A tryptophan, the only one in profilin from Aspergillus terreus, sits on a strand at the site considered here, near a helix rich in aliphatic and aromatic side chains. This profilin is the target, and the binder is a nanobody. All structures and outcomes below are computed predictions, with no experiment behind them.

Target sequence: MGAHSAVWQAAIASHDLSGVEASSAGFTLSPQELSGIAAVYQDPTSGFTNGLTIGGEKFVAIKADDRSIYGKKGKEGIVVVKAKSCVMIAHHGESVQTTNAATVVENLVDYINKYS

Starting nanobody: QVQLVESGGGSVQAGGSLRLSCAASGNISSIYAMGWFRQGPGKEREGVASIRTGDGSTYYTDSVKGRFTISQDNAKNTIYLQMNSLKPEDTAMYFCAGADNPFGFILYRGLFPYWGRGTQVTVSS

Numbering is sequential along each chain, with no antibody scheme applied. At the outset, the nanobody's CDR3 loop makes most of the contacts, spanning profilin's strand residues Trp8, Ala10 and Ile12 and its helix residues Val104, Leu108 and Ile112. Every replacement is in the nanobody, and each mutant is compared with the parent sequence, meaning the best design so far.

## Mutant 1

Q: What do Pro102Leu and Leu111Tyr do in CDR3?

A: The modelled interaction gets weaker, so the parent sequence stays. Nanobody Pro102 had rested against profilin's Trp8 and Val104, and nanobody Leu111 against profilin's Met88 and Leu108. The mutant cannot be placed reliably; a loosened loop or an oversized ring could be responsible.

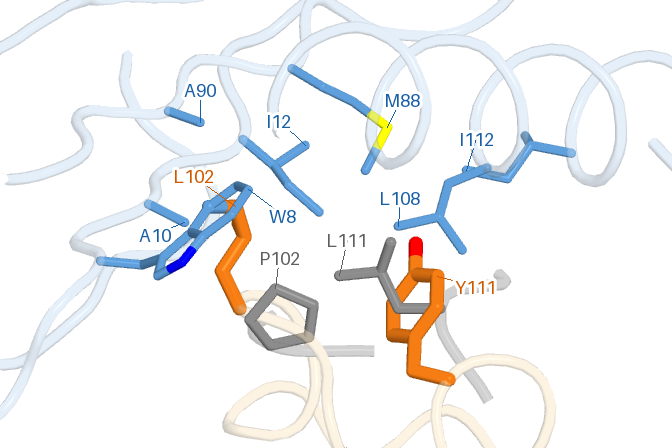
Leu111Tyr and Pro102Leu near target Trp8, Met88 and Leu108, with old side chains gray, new ones orange and target residues blue. Here and below, any dashes link polar atoms that lie close in one sampled model; the discussion ignores those that don't recur across predictions.

## Mutant 2

Q: How does CDR3 respond to Pro102Lys with Leu107Ile?

A: The modelled interaction gets stronger, and this becomes the parent sequence. Nanobody Lys102 keeps target Trp8 but loses Val104, while nanobody Ile107 grazes target Ala22, where leucine had no steady partner. Nanobody Ile106 leaves target Ala11 and Ile12, and nanobody Tyr108 loses its hydrogen bond to target Ser85. These contacts do not explain the gain.

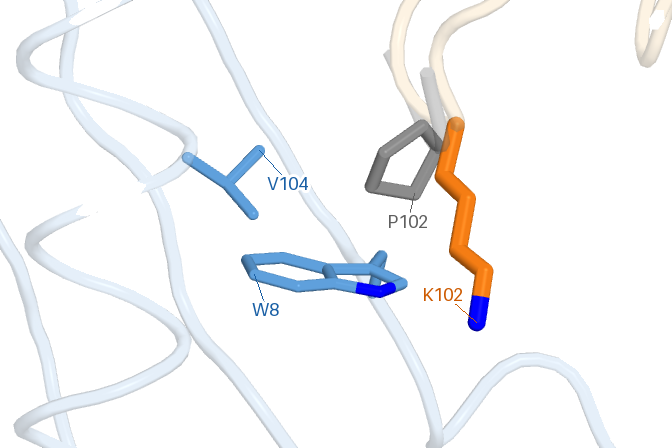
Pro102Lys beside target Trp8 and Val104.

## Mutant 3

Q: What happens with Arg52Lys in CDR2 and Tyr108Arg in CDR3?

A: The modelled interaction gets much weaker, and both are dropped. Nanobody Arg52 had no steady partner, whereas nanobody Tyr108 lay against profilin's Ile12 and Cys86. No dependable pose emerges. A charge on that nonpolar patch is a plausible cause, though untested alone.

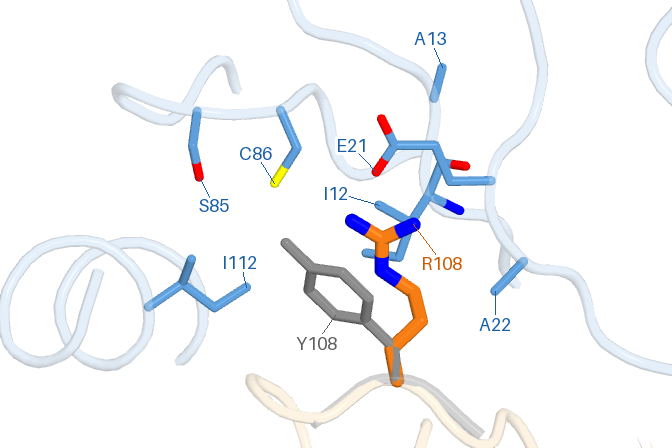
Tyr108Arg, laid onto the parent's pose, near target Ile12, Cys86 and Ile112.

## Mutant 4

Q: What is the effect of Pro113Asp, late in CDR3?

A: This replacement makes the modelled interaction much weaker and is discarded. The proline ring sat against profilin's Tyr111, and with aspartate the binding mode is uncertain. A carboxylate is probably a poor partner for that aromatic face.

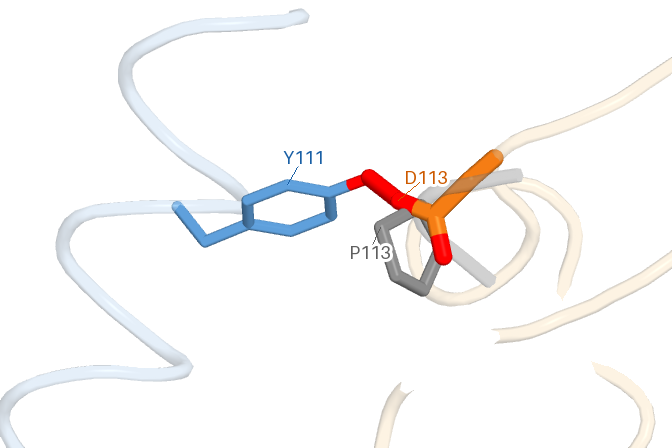
Pro113Asp beside target Tyr111.

## Mutant 5

Q: How do Phe103Ile and Tyr108Asn fare in CDR3?

A: The modelled interaction gets far weaker, leaving the parent sequence in place. Nanobody Phe103 had nestled among target Trp8, Ala10, Met88, Ala90, Val104, Val105 and Leu108, and nanobody Tyr108 against target Ile12 and Cys86. With both rings gone, no trustworthy pose remains, and their effects cannot be separated.

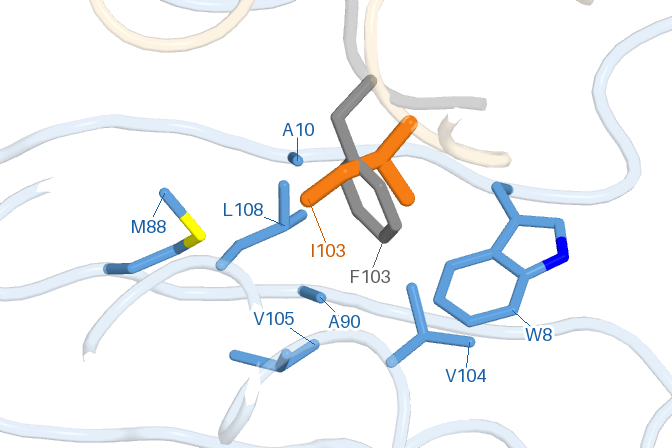
Phe103Ile among target Trp8, Met88, Val104 and Leu108.

## Mutant 6

Q: What follows from Tyr32Gln in CDR1 and Phe103Tyr in CDR3?

A: The modelled interaction gets stronger, and both are carried forward. Neither residue at nanobody position 32 holds a steady contact. Nanobody Tyr103 keeps only target Val104 and Leu108, perhaps because its hydroxyl resists burial in the hollow that phenylalanine filled. The reduced contact leaves the gain unexplained.

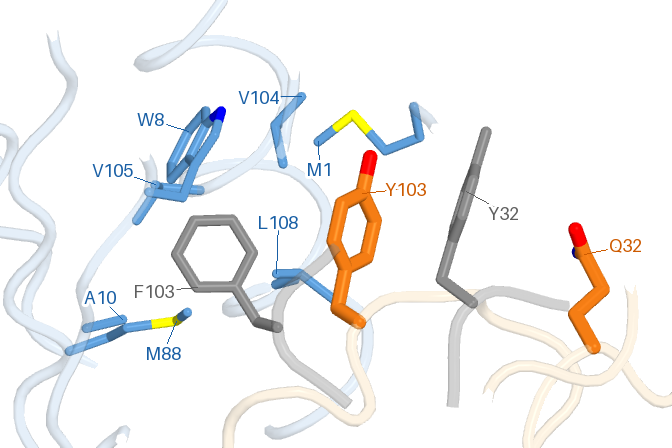
Phe103Tyr and Tyr32Gln, with target Trp8, Val104 and Leu108.

## Mutant 7

Q: What comes of Tyr108Gln and Pro113Ile in CDR3?

A: The parent sequence stays, because the modelled interaction gets much weaker. Nanobody Tyr108 had covered profilin's Ile12, Ala22 and Ile112, and nanobody Pro113 had met profilin's Tyr111 and Tyr115. The mutant has no reliable placement, possibly because both nonpolar contact points are disturbed at once.

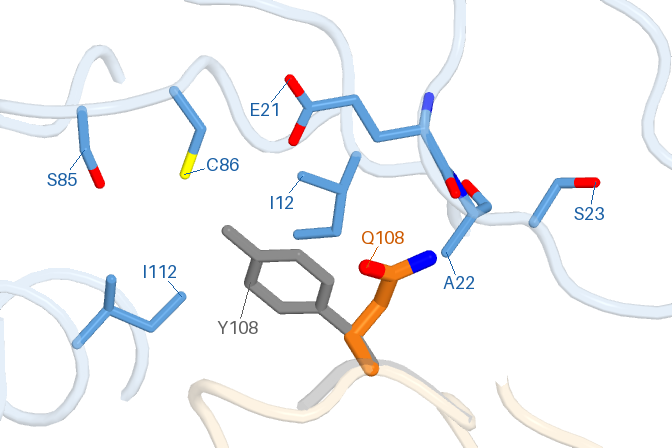
Tyr108Gln, laid onto the parent's pose, near target Ile12, Ala22 and Ile112.

## Mutant 8

Q: How does the CDR3 pair Tyr103His and Pro113Leu perform?

A: The modelled interaction gets stronger, giving a new parent sequence. Nanobody His103 retains target Leu108 but releases Val104, and nanobody Leu113 retains target Tyr115 but releases Tyr111. Asp62, in the nanobody framework, now reaches target Ala25. This mutant alone cannot show which replacement helps.

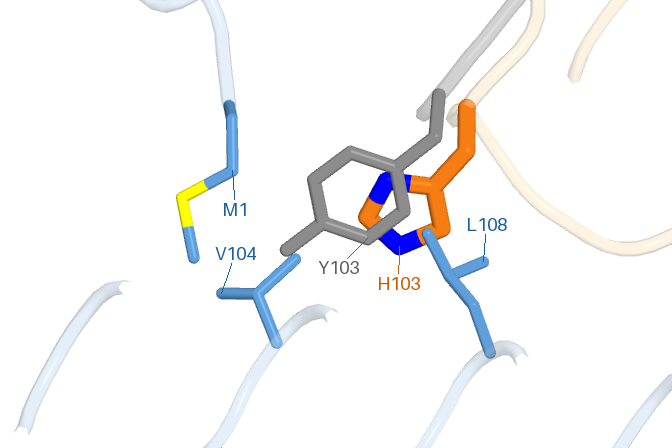
Tyr103His near target Val104 and Leu108.

## Mutant 9

Q: What do Tyr59Gly in CDR2 and Arg109Val in CDR3 bring?

A: They make the modelled interaction much weaker and are not kept. Nanobody Tyr59 only brushed target His4, and nanobody Arg109 had no steady partner, yet the pose becomes uncertain. Direct contacts cannot account for this; either residue might support the loops' shape.

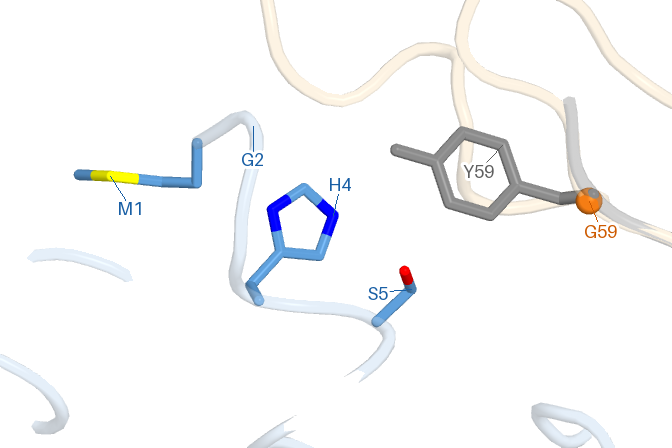
Tyr59Gly, laid onto the parent's pose, near target His4 and Ser5.

## Mutant 10

Q: What does Leu113Pro do in CDR3?

A: The modelled interaction gets stronger, and proline is retained. It meets both Tyr111 and Tyr115 of profilin, where leucine met only Tyr115, and nanobody Asp100 gains a backbone hydrogen bond to target Tyr111. The compact, rigid ring seems to fit these tyrosines better. This new parent sequence differs from mutant 6 only by Tyr103His, so histidine appears to deserve the credit in mutant 8.

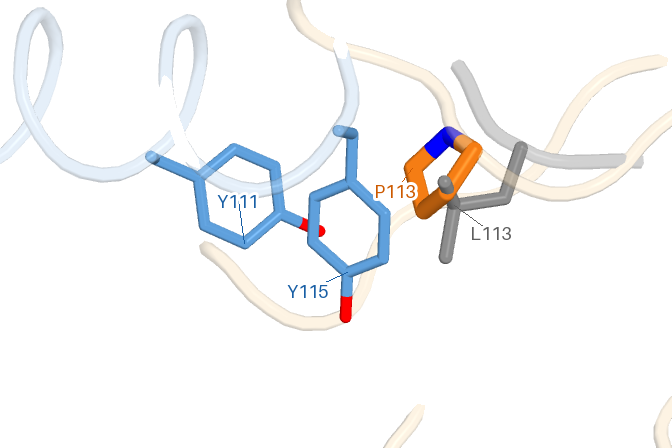
Leu113Pro beside target Tyr111 and Tyr115.

## Mutant 11

Q: How does Asn101Ile in CDR3 turn out?

A: The modelled interaction gets much stronger, making this the parent sequence. Both side chains touch profilin's Tyr111, but isoleucine offers the ring hydrocarbon in place of a polar amide, probably a better match. Nanobody Ala99 also joins target Tyr111, and nanobody Phe105 gains target Val104, suggesting that the loop settles more closely against the helix.

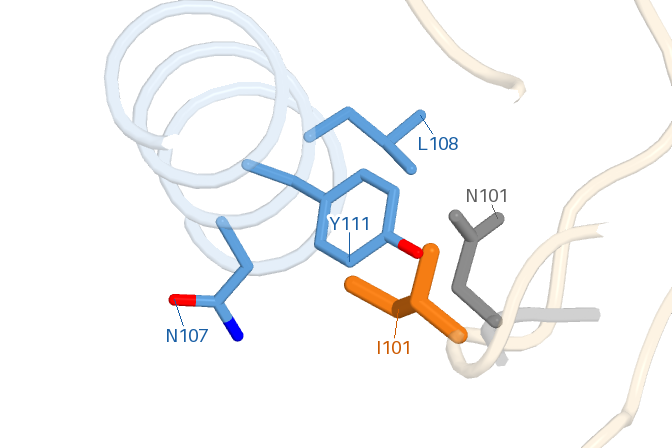
Asn101Ile near target Asn107, Leu108 and Tyr111.

## Mutant 12

Q: What results from Gly110Ile in CDR3?

A: The modelled interaction gets far weaker, so glycine stays. Isoleucine presses on target Ile112, which glycine only grazed, while nanobody Ile101 gains target Leu108 and nanobody Tyr108 gains target Glu21. However, nanobody Ala99 loses target Tyr111, and nanobody Phe105 loses target Val104 and Leu108. The added bulk probably shifts the loop on the helix.

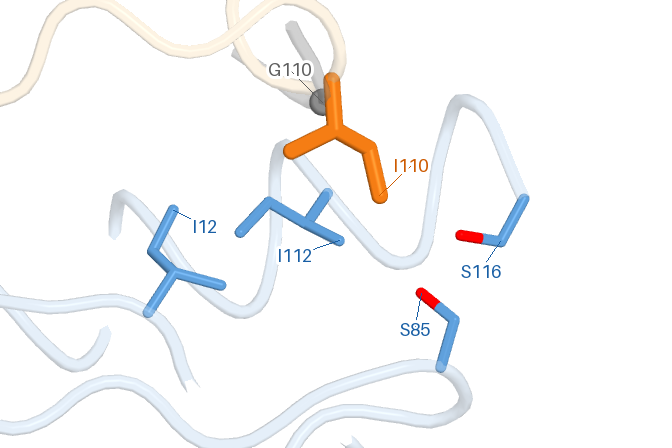
Gly110Ile near target Ile12 and Ile112.

## Mutant 13

Q: What happens when CDR3 takes His103Tyr and Phe105Tyr?

A: Together they make the modelled interaction weaker, and neither is kept. Nanobody position 103 still touches target Leu108. Nanobody Tyr105 keeps target Trp8 but loses Ala10, Val104, Leu108 and the backbone hydrogen bond to Ser24. Nanobody Asp62 and Ala99 also lose their partners. A hydroxyl may suit that hollow poorly, although tyrosine at 103 already looked less favorable than histidine.

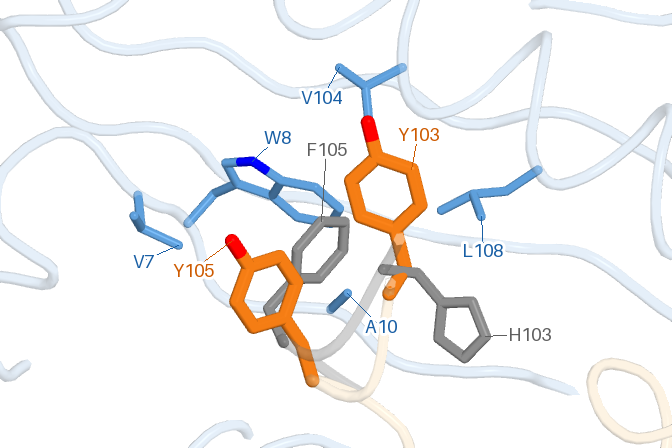
Phe105Tyr and His103Tyr near target Trp8, Ala10, Val104 and Leu108.

## Mutant 14

Q: What does Asp100Phe change in CDR3?

A: The modelled interaction gets much weaker, and aspartate remains. Phenylalanine keeps the backbone hydrogen bond to target Tyr111 and adds contact with Tyr115, but cannot make aspartate's side-chain hydrogen bond to Tyr111. The loop also rearranges: nanobody Leu111 trades target Leu108 for Tyr111, nanobody Ile101 gains target Leu108, and nanobody Ala99 and Phe105 lose helix contacts. The polar link probably helps position the loop.

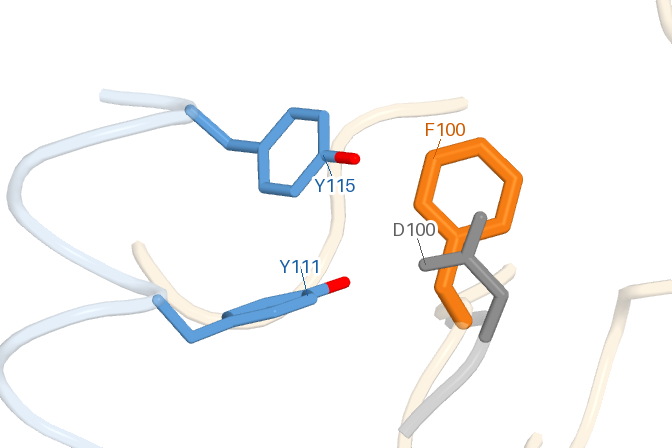
Asp100Phe beside target Tyr111 and Tyr115.

## Mutant 15

Q: How do Tyr108Ile and Gly110Val behave in CDR3?

A: Both are set aside, as the modelled interaction gets far weaker. Nanobody Tyr108 had spanned profilin's Ile12, Ala22, Cys86 and Ile112, with nanobody Gly110 skimming that same Ile112. No convincing pose is found. Isoleucine may cover too little, but bulk at nanobody position 110 was already costly by itself.

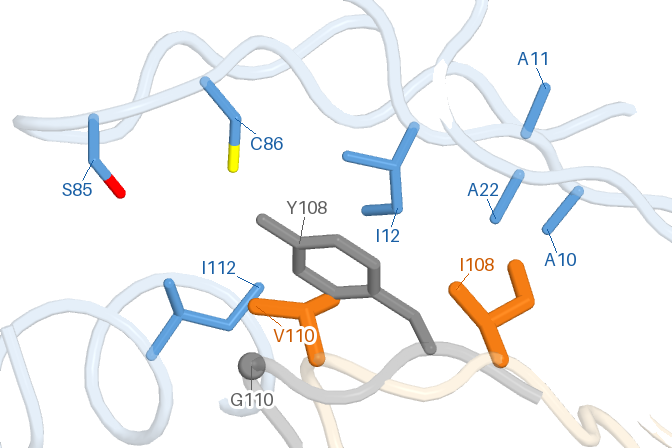
Tyr108Ile and Gly110Val near target Ile12, Ala22, Cys86 and Ile112.

## Mutant 16

Q: What is the outcome of Leu111Phe in CDR3?

A: The modelled interaction gets much weaker, so leucine is retained. Phenylalanine keeps target Leu108 and Ile112 and adds Met88. Meanwhile, nanobody Asp62 loses target Ala25 and its hydrogen bond to Gly26, and nanobody Ala99 loses target Tyr111. The larger ring may wedge the nanobody away from these outer contacts.

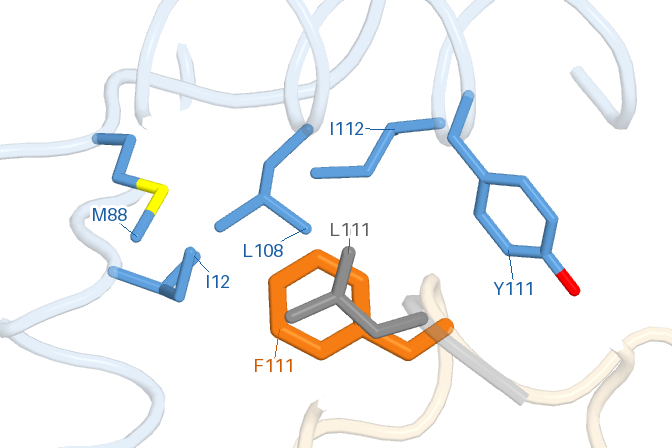
Leu111Phe among target Met88, Leu108 and Ile112.

## Mutant 17

Q: What do Tyr108Asp and Leu111Tyr produce in CDR3?

A: The modelled interaction gets far weaker, and the parent sequence stands. Nanobody Tyr108 and Leu111 had together covered profilin's Ile12, Ala22, Cys86, Leu108 and Ile112. The mutant's pose is unresolved. A charge on this nonpolar surface, another large ring at nanobody position 111, or both could be to blame.

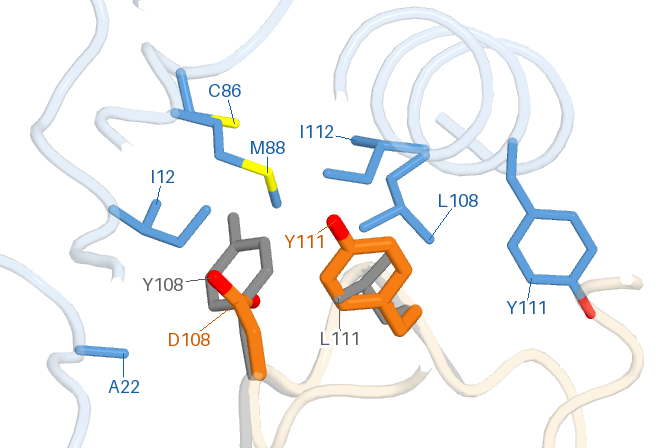
Leu111Tyr and Tyr108Asp, laid onto the parent's pose, near target Ile12, Leu108 and Ile112.

## What this target wants

Mutant 11 is the best design overall, carrying Tyr32Gln, Asn101Ile, Pro102Lys, Phe103His and Leu107Ile. Its modelled interaction is much stronger than the starting nanobody's, and its interface is predicted with confidence.

Final nanobody: QVQLVESGGGSVQAGGSLRLSCAASGNISSIQAMGWFRQGPGKEREGVASIRTGDGSTYYTDSVKGRFTISQDNAKNTIYLQMNSLKPEDTAMYFCAGADIKHGFIIYRGLFPYWGRGTQVTVSS

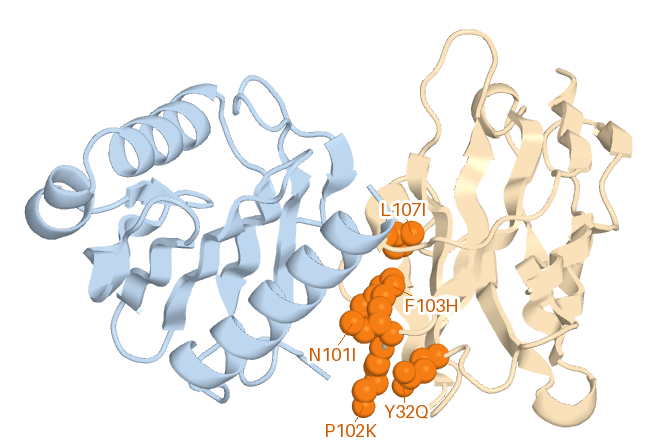
The whole final complex, with the target pale blue, the nanobody pale orange and side chains that differ from the start as orange spheres.

The predictions favor a CDR3 that gathers around profilin's Tyr111, using nanobody Ala99, a hydrogen-bonding Asp100, a nonpolar Ile101 and a compact Pro113 that also meets target Tyr115. Beside target Leu108, they prefer histidine to tyrosine at nanobody position 103.

Across the strands and helix, they favor fitted hydrophobic side chains: nanobody Phe105 by target Trp8, Ala10 and Val104; nanobody Ile106 along the strands; nanobody Tyr108 over target Ile12 and Cys86; and nanobody Leu111 against target Leu108 and Ile112. Every mutant lacking that tyrosine fares far worse, though each also carries another replacement. At the edge, nanobody Asp62 hydrogen bonds to the backbone of target Gly26.

On the nanobody, the predictions discourage aspartate at 113, bulk at 110 and aromatic rings at 100 or 111. At those last three positions, larger side chains gain local contacts while the modelled interaction gets weaker, so the fit of the whole loop appears to matter most.